Designing a nanobody against a Caulobacter toxin

The nanobody covers a surface of this Caulobacter toxin made of two helical stretches, neighbouring strands and the start of the chain. Hydrophobic side chains lie there among charged and polar ones.

Target sequence: MSGYRLSFLARRDIDDIRAYSKAQWGPRRAAAYLRDIQRAFDLVGSHPAAGRQDERLISVYRRHTVGSHVIFYRSASQMTLIVRILHQQMDPSSHL

Starting nanobody: EVQLVESGGGLVQAGGSLRLSCVASGIDVEYDKMAWYRQPPGNERDWVATIAVFSTNYADSVKGRFTVSRDNAKNTLYLQMNSLEPEDTATYYCWDSFSKIWGQGTLVTVSS

Computed backbone of the complex, before any changes:
Amino acid sequence: MSGYRLSFLARRDIDDIRAYSKAQWGPRRAAAYLRDIQRAFDLVGSHPAAGRQDERLISVYRRHTVGSHVIFYRSASQMTLIVRILHQQMDPSSHL
Amino acid sequence: EVQLVESGGGLVQAGGSLRLSCVASGIDVEYDKMAWYRQPPGNERDWVATIAVFSTNYADSVKGRFTVSRDNAKNTLYLQMNSLEPEDTATYYCWDSFSKIWGQGTLVTVSS
Repeated sequence: MSGYRLSFLARRDIDDIRAYSKAQWGPRRAAAYLRDIQRAFDLVGSHPAAGRQDERLISVYRRHTVGSHVIFYRSASQMTLIVRILHQQMDPSSHL
Repeated sequence: EVQLVESGGGLVQAGGSLRLSCVASGIDVEYDKMAWYRQPPGNERDWVATIAVFSTNYADSVKGRFTVSRDNAKNTLYLQMNSLEPEDTATYYCWDSFSKIWGQGTLVTVSS
């Protein structure tokens, strides 16, 4: 019973990750990676304090790493809002 | 406004199959965590299955017999029920975790 939702931009990030992973590794390996991402969504939804506060951003965003990606999220009322899912090599200040 | 409308229930013999549909509006079934629940006559609502963006999970009592899926183009959630038993008799509801909205339910009756 996770309490999260995906922002519009996070939904776009998911679409890109799904397409890239399938193209690079085929559907089975991509599905395994995507399930890791799903577990991370569930974790930050049920335990919002699990991620780190991002020191470089003057914001309420927290971050949680899964594989080669970082989930950026914040608390919103009674839910966790997943704002972006960015590749770990991307500069979050350019995308947040 | 969020609406969920279930259909596909009916009377079926034990061992038979049914597919339930849940047509959604006001949400996007591709991205929301959604679930099927059922309420046997005179009992509380029981969890049946959950579908998330990248995973599905099932109650032990339905594993291997029921499959949840979705058609994103039709904005519709499905529950395929095989090898039905009389204990599966219930009103089946779909539920959206984001909006916390329930459908009106569809009755499934499994006869011996």

Residues are numbered sequentially along each chain, not by an antibody scheme. All structures and binding changes here come from computation, not measurement. Each candidate makes substitutions in the working design, the best nanobody so far, and is compared with it.

Candidate 1. What does F54V, in CDR2, do to binding? Result: A large loss is predicted. The nanobody's F54 lies against target I14, L34, I37, Q38 and F41, and its backbone hydrogen-bonds to Q38. With valine, no reliable bound arrangement emerges. The shorter side chain probably cannot cover this mostly hydrophobic patch, and F54 stays.

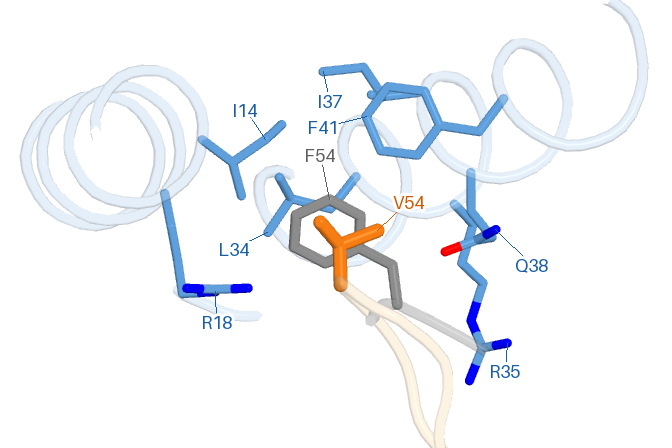
F54V beside target I14, L34, Q38 and F41, with the old side chain gray, the new one orange and target residues blue. Each close-up shows one of several predicted models, with close polar atoms joined by dashes; some don't hold up in repeat predictions, and the text doesn't count them.

Candidate 2. How does D28Y/Y31W, in CDR1, fare? Result: It is expected to be a much weaker binder. Nanobody D28 only grazes target R11, whereas Y31 rests on L6 and R11 and hydrogen-bonds to D15. The variant cannot be placed with confidence. Tryptophan may fit the tyrosine's site poorly, but either substitution could be responsible, and neither is kept.

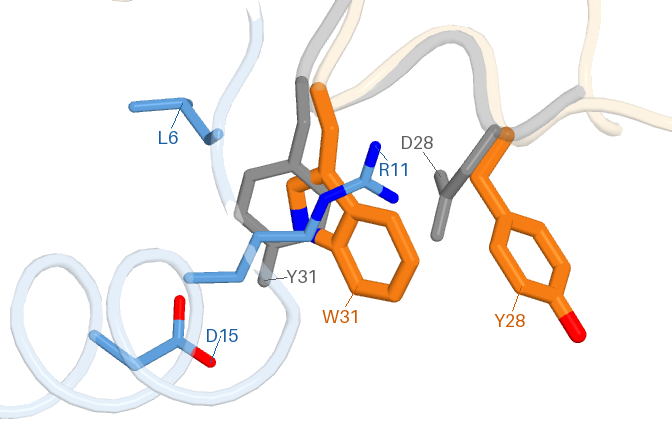
D28Y/Y31W laid onto the earlier design's pose, near target L6, R11 and D15.

Candidate 3. What happens with Y31D alone? Result: Computed binding goes down sharply, and the model finds no dependable complex. Aspartate removes the ring that lies on target L6 and R11 and brings a negative charge near D15. Both effects plausibly outweigh any attraction to R11, so Y31 remains.

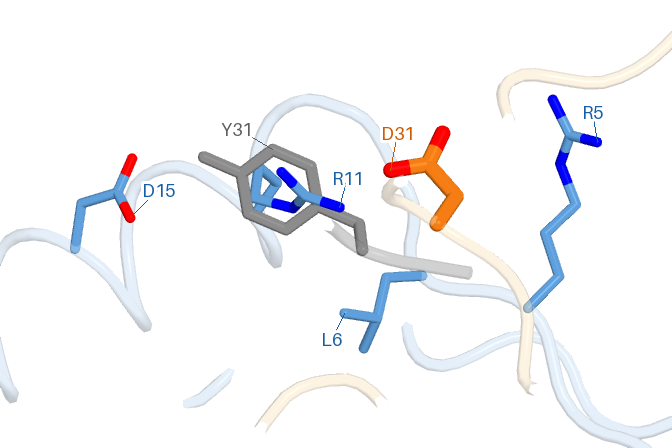
Y31D near target R5, L6, R11 and D15.

Candidate 4. What about E30Y/F98E, spanning CDR1 and CDR3? Result: The pair is predicted to diminish binding greatly. Nanobody E30 forms a salt bridge with target R18 but sits near the like-charged D15, while F98 packs against R5 and M79. The variant's position on the target is uncertain, and this candidate alone cannot separate the two effects. It is set aside.

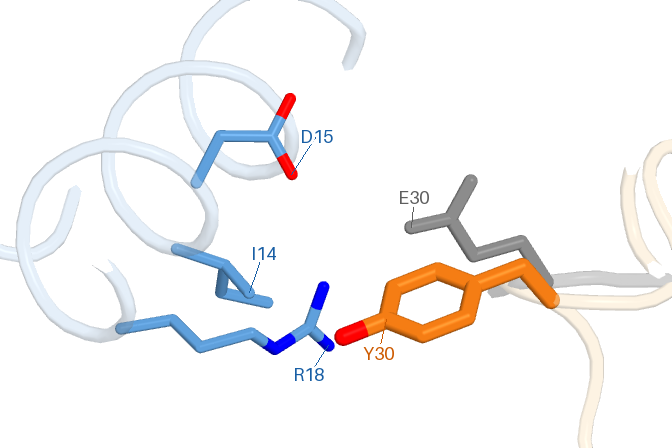
E30Y laid onto the earlier design's pose, near target I14, D15 and R18.

Candidate 5. How does A52S/F98Q, in CDR2 and CDR3, compare? Result: It is far less likely to bind, by the model. Nanobody A52 rests against target Q38, and F98 against R5 and M79. Both become polar, and no convincing complex forms. Losing the ring's nonpolar surface is a plausible cause, though serine may contribute. The working design stands.

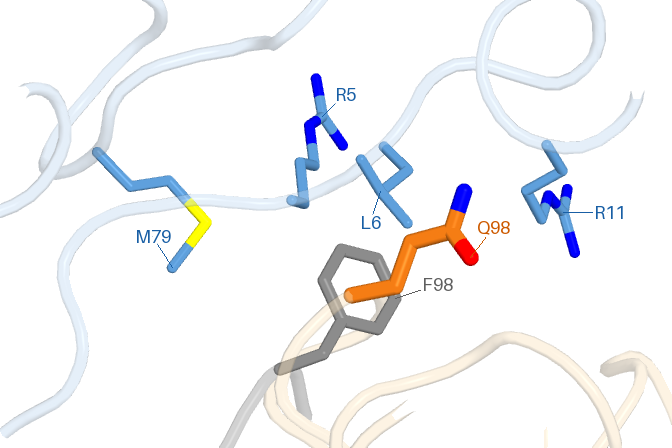
F98Q near target R5, L6, R11 and M79.

Candidate 6. What is the effect of E30W/F98E? Result: Again there is a large predicted loss, with no trustworthy pose. Tryptophan cannot retain the salt bridge to target R18, and glutamate removes the ring from R5 and M79. Replacement of nanobody F98 is common to the last three candidates, which makes it a suspect. Neither substitution is kept.

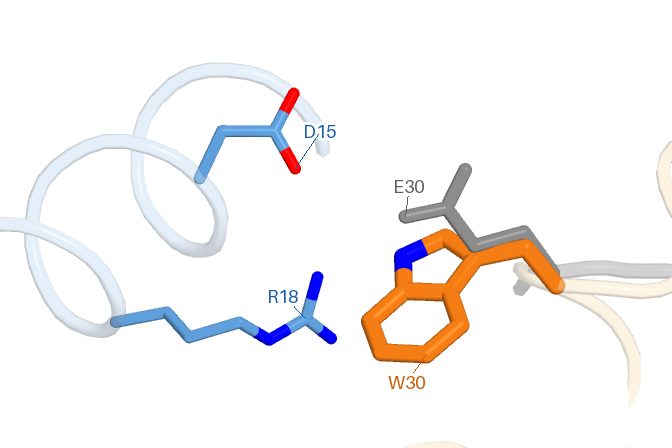
E30W laid onto the earlier design's pose, near target D15 and R18.

Candidate 7. What does E30Y do by itself? Result: Computed binding goes up. Tyrosine replaces the salt bridge to target R18 with a hydrogen bond and removes the negative charge near D15, which probably helps. Nanobody V53 also gains packing on F41, and F54 on R18. E30Y enters the working design, and the comparison points to F98E as the cause of the loss in candidate 4.

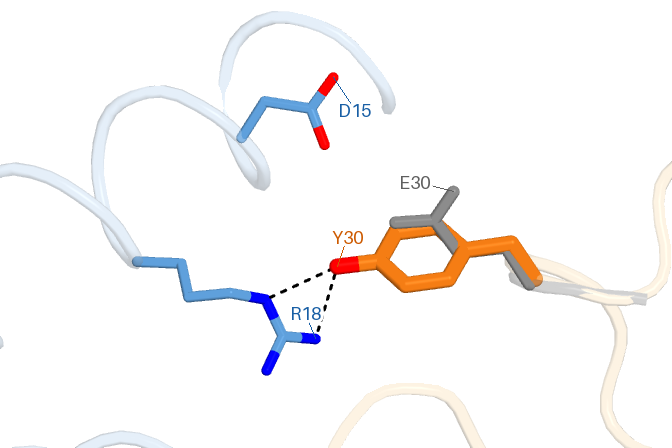
E30Y beside target D15 and R18.

Candidate 8. How does V53E/S55Y, in CDR2, fare? Result: A much weaker binder is expected. Nanobody V53 packs on target I14 and F41, with a backbone hydrogen bond to R18, while S55 only brushes Q38. The variant has no reliable placement. A charge against that hydrophobic surface is probably costly, although the bulky tyrosine could also interfere. Both are dropped.

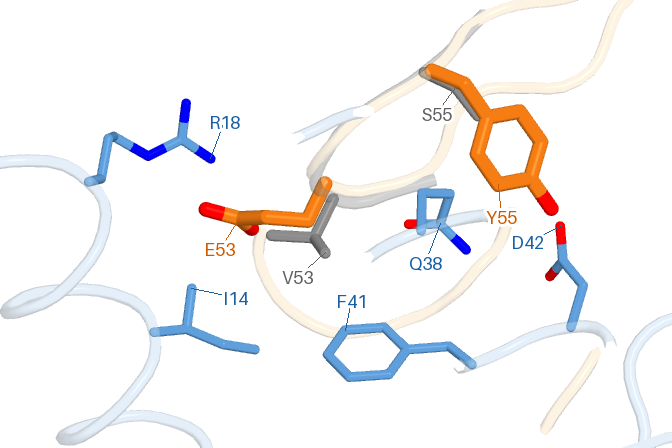
V53E/S55Y laid onto the earlier design's pose, near target I14, R18, Q38 and F41.

Candidate 9. What follows from V53L/W95V, in CDR2 and CDR3? Result: The pair is predicted to boost binding. Leucine keeps the packing on target I14 but not F41, and its backbone bonds to Q38 instead of R18. Position 95 makes no lasting target contact before or after. Nanobody D32 and D96 gain salt bridges to R5, while F54 loses I37. The interface seems to shift, and the credit cannot be divided. Both substitutions are carried forward.

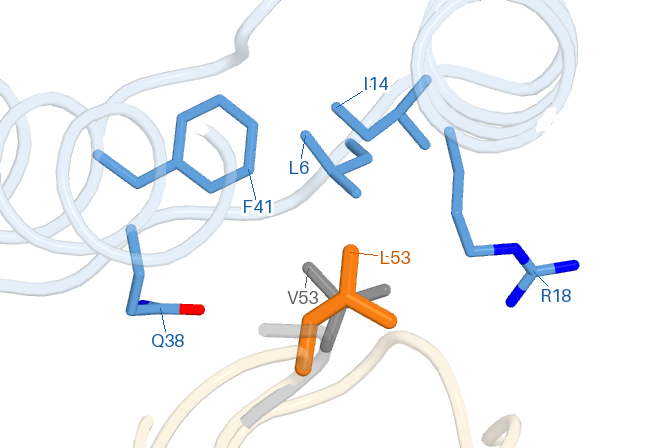
V53L near target I14, R18, Q38 and F41.

Candidate 10. What does F54S do? Result: Computed binding falls steeply. Nanobody F54 now covers target I14, L34 and Q38, and with serine the model cannot settle on a complex. As with valine, the side chain is probably too small for the patch, and this one is polar too. F54 is retained.

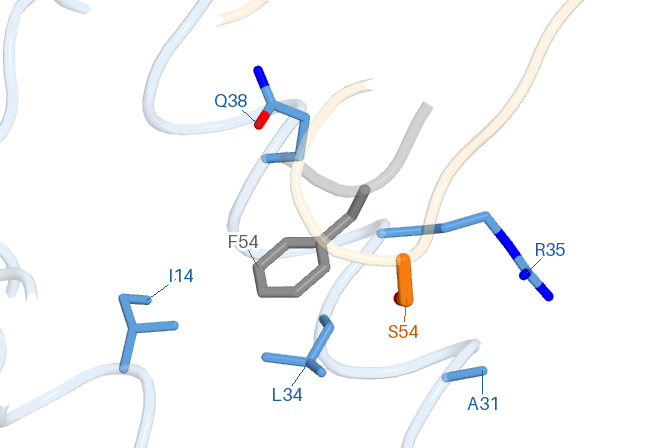
F54S near target I14, L34, R35 and Q38.

Candidate 11. How does L53R compare? Result: By the model, this nanobody is much less likely to bind, and its pose is uncertain. Arginine puts a long, charged side chain where leucine meets target I14, with R11 nearby. Together with candidate 8, this suggests that position 53 suits a nonpolar residue. L53 stays.

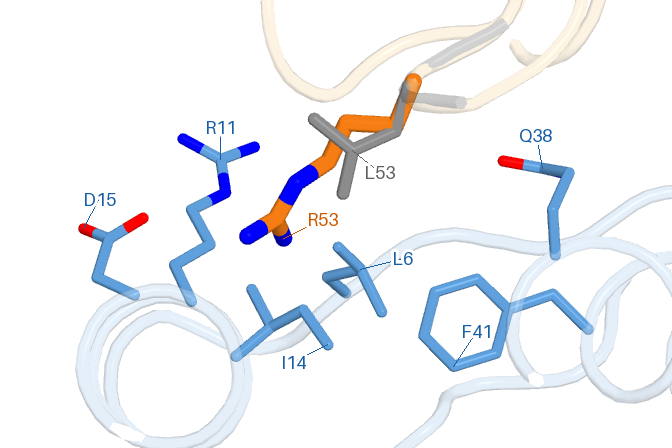
L53R laid onto the earlier design's pose, near target R11, I14, Q38 and F41.

Candidate 12. What is the effect of F54Y? Result: There is a predicted gain. Tyrosine preserves the packing on target I14, L34 and Q38 and the backbone hydrogen bond to Q38. Elsewhere, nanobody K33 gains a hydrogen bond to S2, and S97 packs on M1. The added hydroxyl has no evident partner, so the local contacts do not explain the gain. F54Y joins the working design.

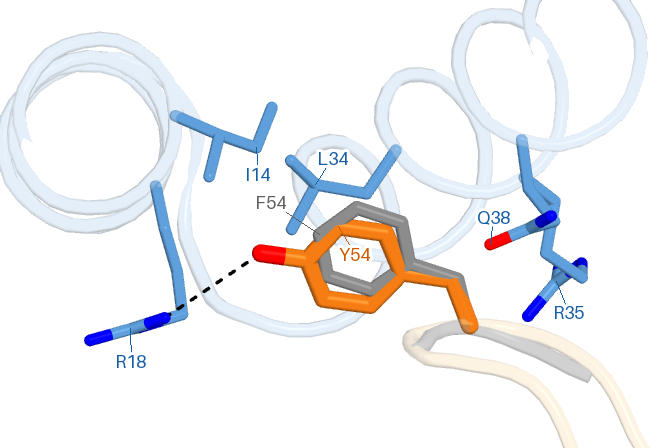
F54Y beside target I14, L34 and Q38.

Candidate 13. What happens with Y30F/Y31T? Result: Binding is predicted to diminish greatly. Nanobody Y30 by now touches target D15 and R18 only lightly, while Y31 packs on L6, R11 and D15 and hydrogen-bonds to D15. No dependable complex remains. Losing the ring at 31 is the likelier cause, in keeping with Y31D, though it is not isolated here. Both tyrosines stay.

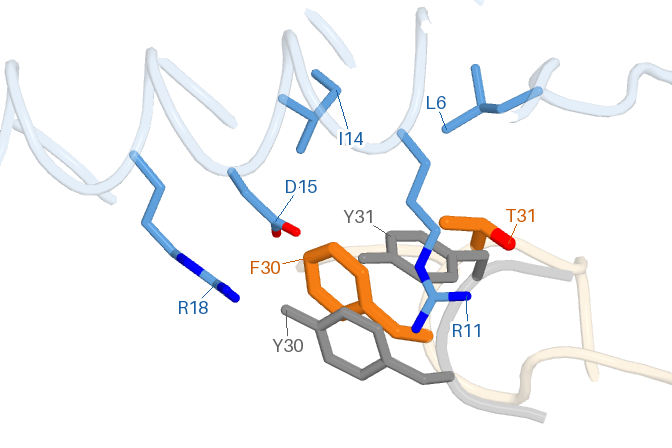
Y30F/Y31T near target L6, R11, D15 and R18.

Candidate 14. How does I27L/D96P, in CDR1 and CDR3, fare? Result: It is expected to be a stronger binder. Position 27 just grazes target R5 with either side chain, and proline gives up the salt bridge from 96 to R5. Nanobody D32 also loses packing on R5, K33 its bond to S2, and S97 its packing on M1. These contacts do not account for the gain, though proline might stiffen CDR3 usefully. Both substitutions are adopted.

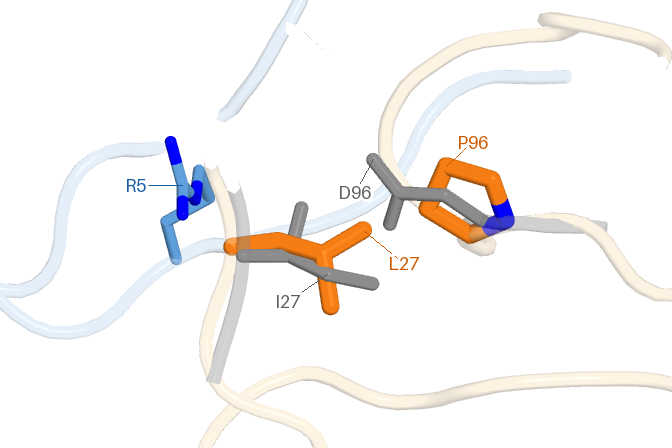
I27L/D96P near target R5.

Candidate 15. What does the double reversion L27I/Y54F do? Result: Computed binding is about the same. Isoleucine still skims target R5, and phenylalanine keeps the packing on I14, L34 and Q38 and the backbone bond to Q38. Unless the effects cancel, the hydroxyl at 54 matters little in this setting, and D96P probably supplies the preceding gain. The working design is unchanged.

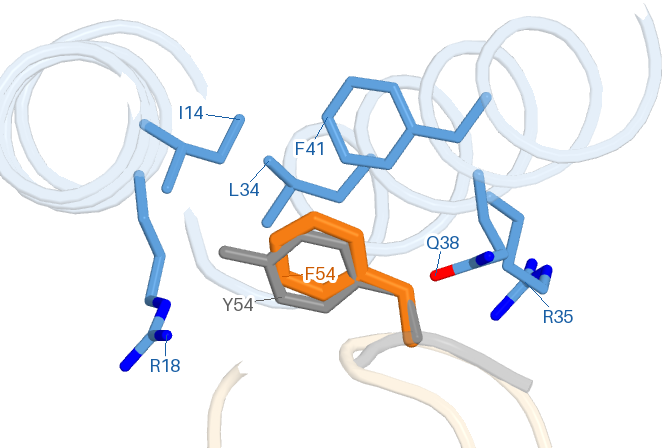
Y54F beside target I14, L34, Q38 and F41.

Candidate 16. What about L27R/S55R, in CDR1 and CDR2? Result: The predicted loss is large. Both nanobody positions previously make only glancing contact. Now R27 sits near target R5 and R11, while R55 packs on Q38 and R39, close to the latter's positive charge. Nanobody Y31 gains packing on I14, but D32 loses its salt bridge to R5. Charge repulsion at either site or both is a likely explanation, and neither arginine is kept.

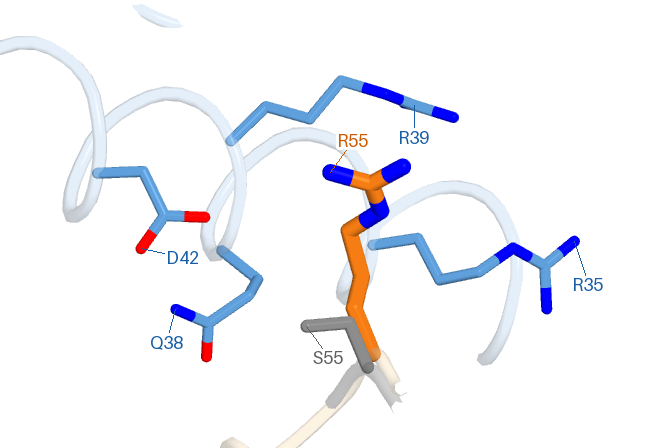
S55R near target R35, Q38, R39 and D42.

Candidate 17. How does S97Q, in CDR3, compare? Result: Predicted binding is essentially unchanged. Serine lightly touches target M1, S2 and G3, and glutamine lightly touches M1 and G3. This edge of the interface apparently accepts either polar side chain, and S97 stays.

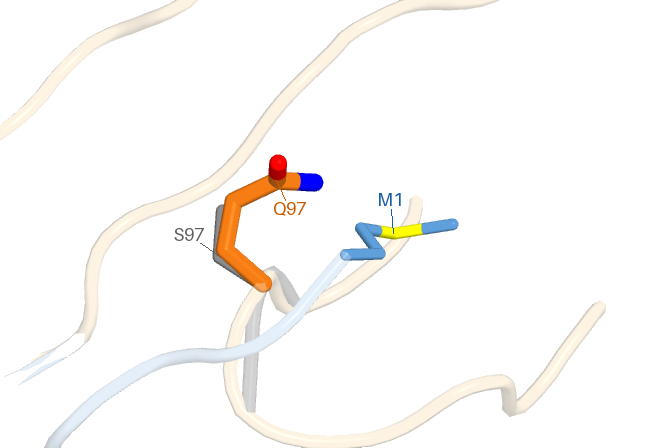
S97Q beside target M1.

Candidate 18. What is the effect of A52S/Y54L? Result: A weaker binder is expected. Serine keeps the packing on target Q38 and adds a hydrogen bond to it. Leucine retains the contacts with I14, L34 and Q38, including the backbone bond, and adds I37. Nanobody L53 switches its backbone bond from Q38 to R18 and packs there too. The contacts give no clear reason for the loss. A flat ring may fit better at 54, but serine could be responsible. Neither is kept.

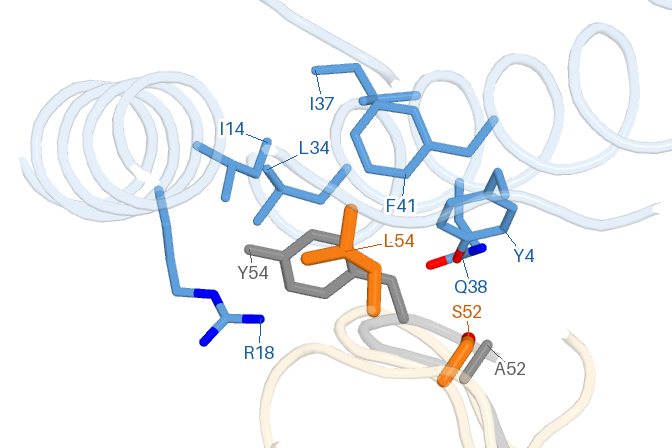
A52S/Y54L near target I14, R18, L34, I37 and Q38.

The best design overall is candidate 14, which carries I27L/E30Y/V53L/F54Y/W95V/D96P. It is predicted to bind far more strongly than the starting nanobody, with a confidently modelled interface.

Final nanobody: EVQLVESGGGLVQAGGSLRLSCVASGLDVYYDKMAWYRQPPGNERDWVATIALYSTNYADSVKGRFTVSRDNAKNTLYLQMNSLEPEDTATYYCVPSFSKIWGQGTLVTVSS

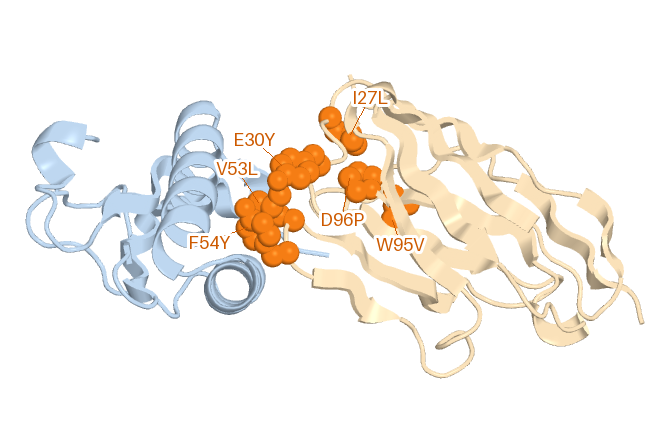
The final complex, with the target pale blue, the nanobody pale orange and side chains that differ from the start as orange spheres.

For this target, the predictions favor an aromatic ring, tyrosine or phenylalanine, at nanobody position 54, covering target I14, L34 and Q38. Beside it they favor a nonpolar residue such as leucine at 53, against I14. The backbones of both positions hydrogen-bond to Q38, on which A52 also rests. Tyrosine is favored at 31, where it packs on R11 and hydrogen-bonds to D15, and phenylalanine at 98, against R5 and M79.

Nanobody D32 pairs with target R5 and R11, and K33 pairs with D42 and packs on Y4, though neither position is varied here. Tyrosine is preferred to glutamate at 30, near target D15, and proline at 96 appears helpful without a steady contact.

The predictions argue against small side chains at 31 or 54, polar replacements for F98, and charge at 53. They also disfavor the pair of arginines at 27 and 55, which face the target's own positive charges.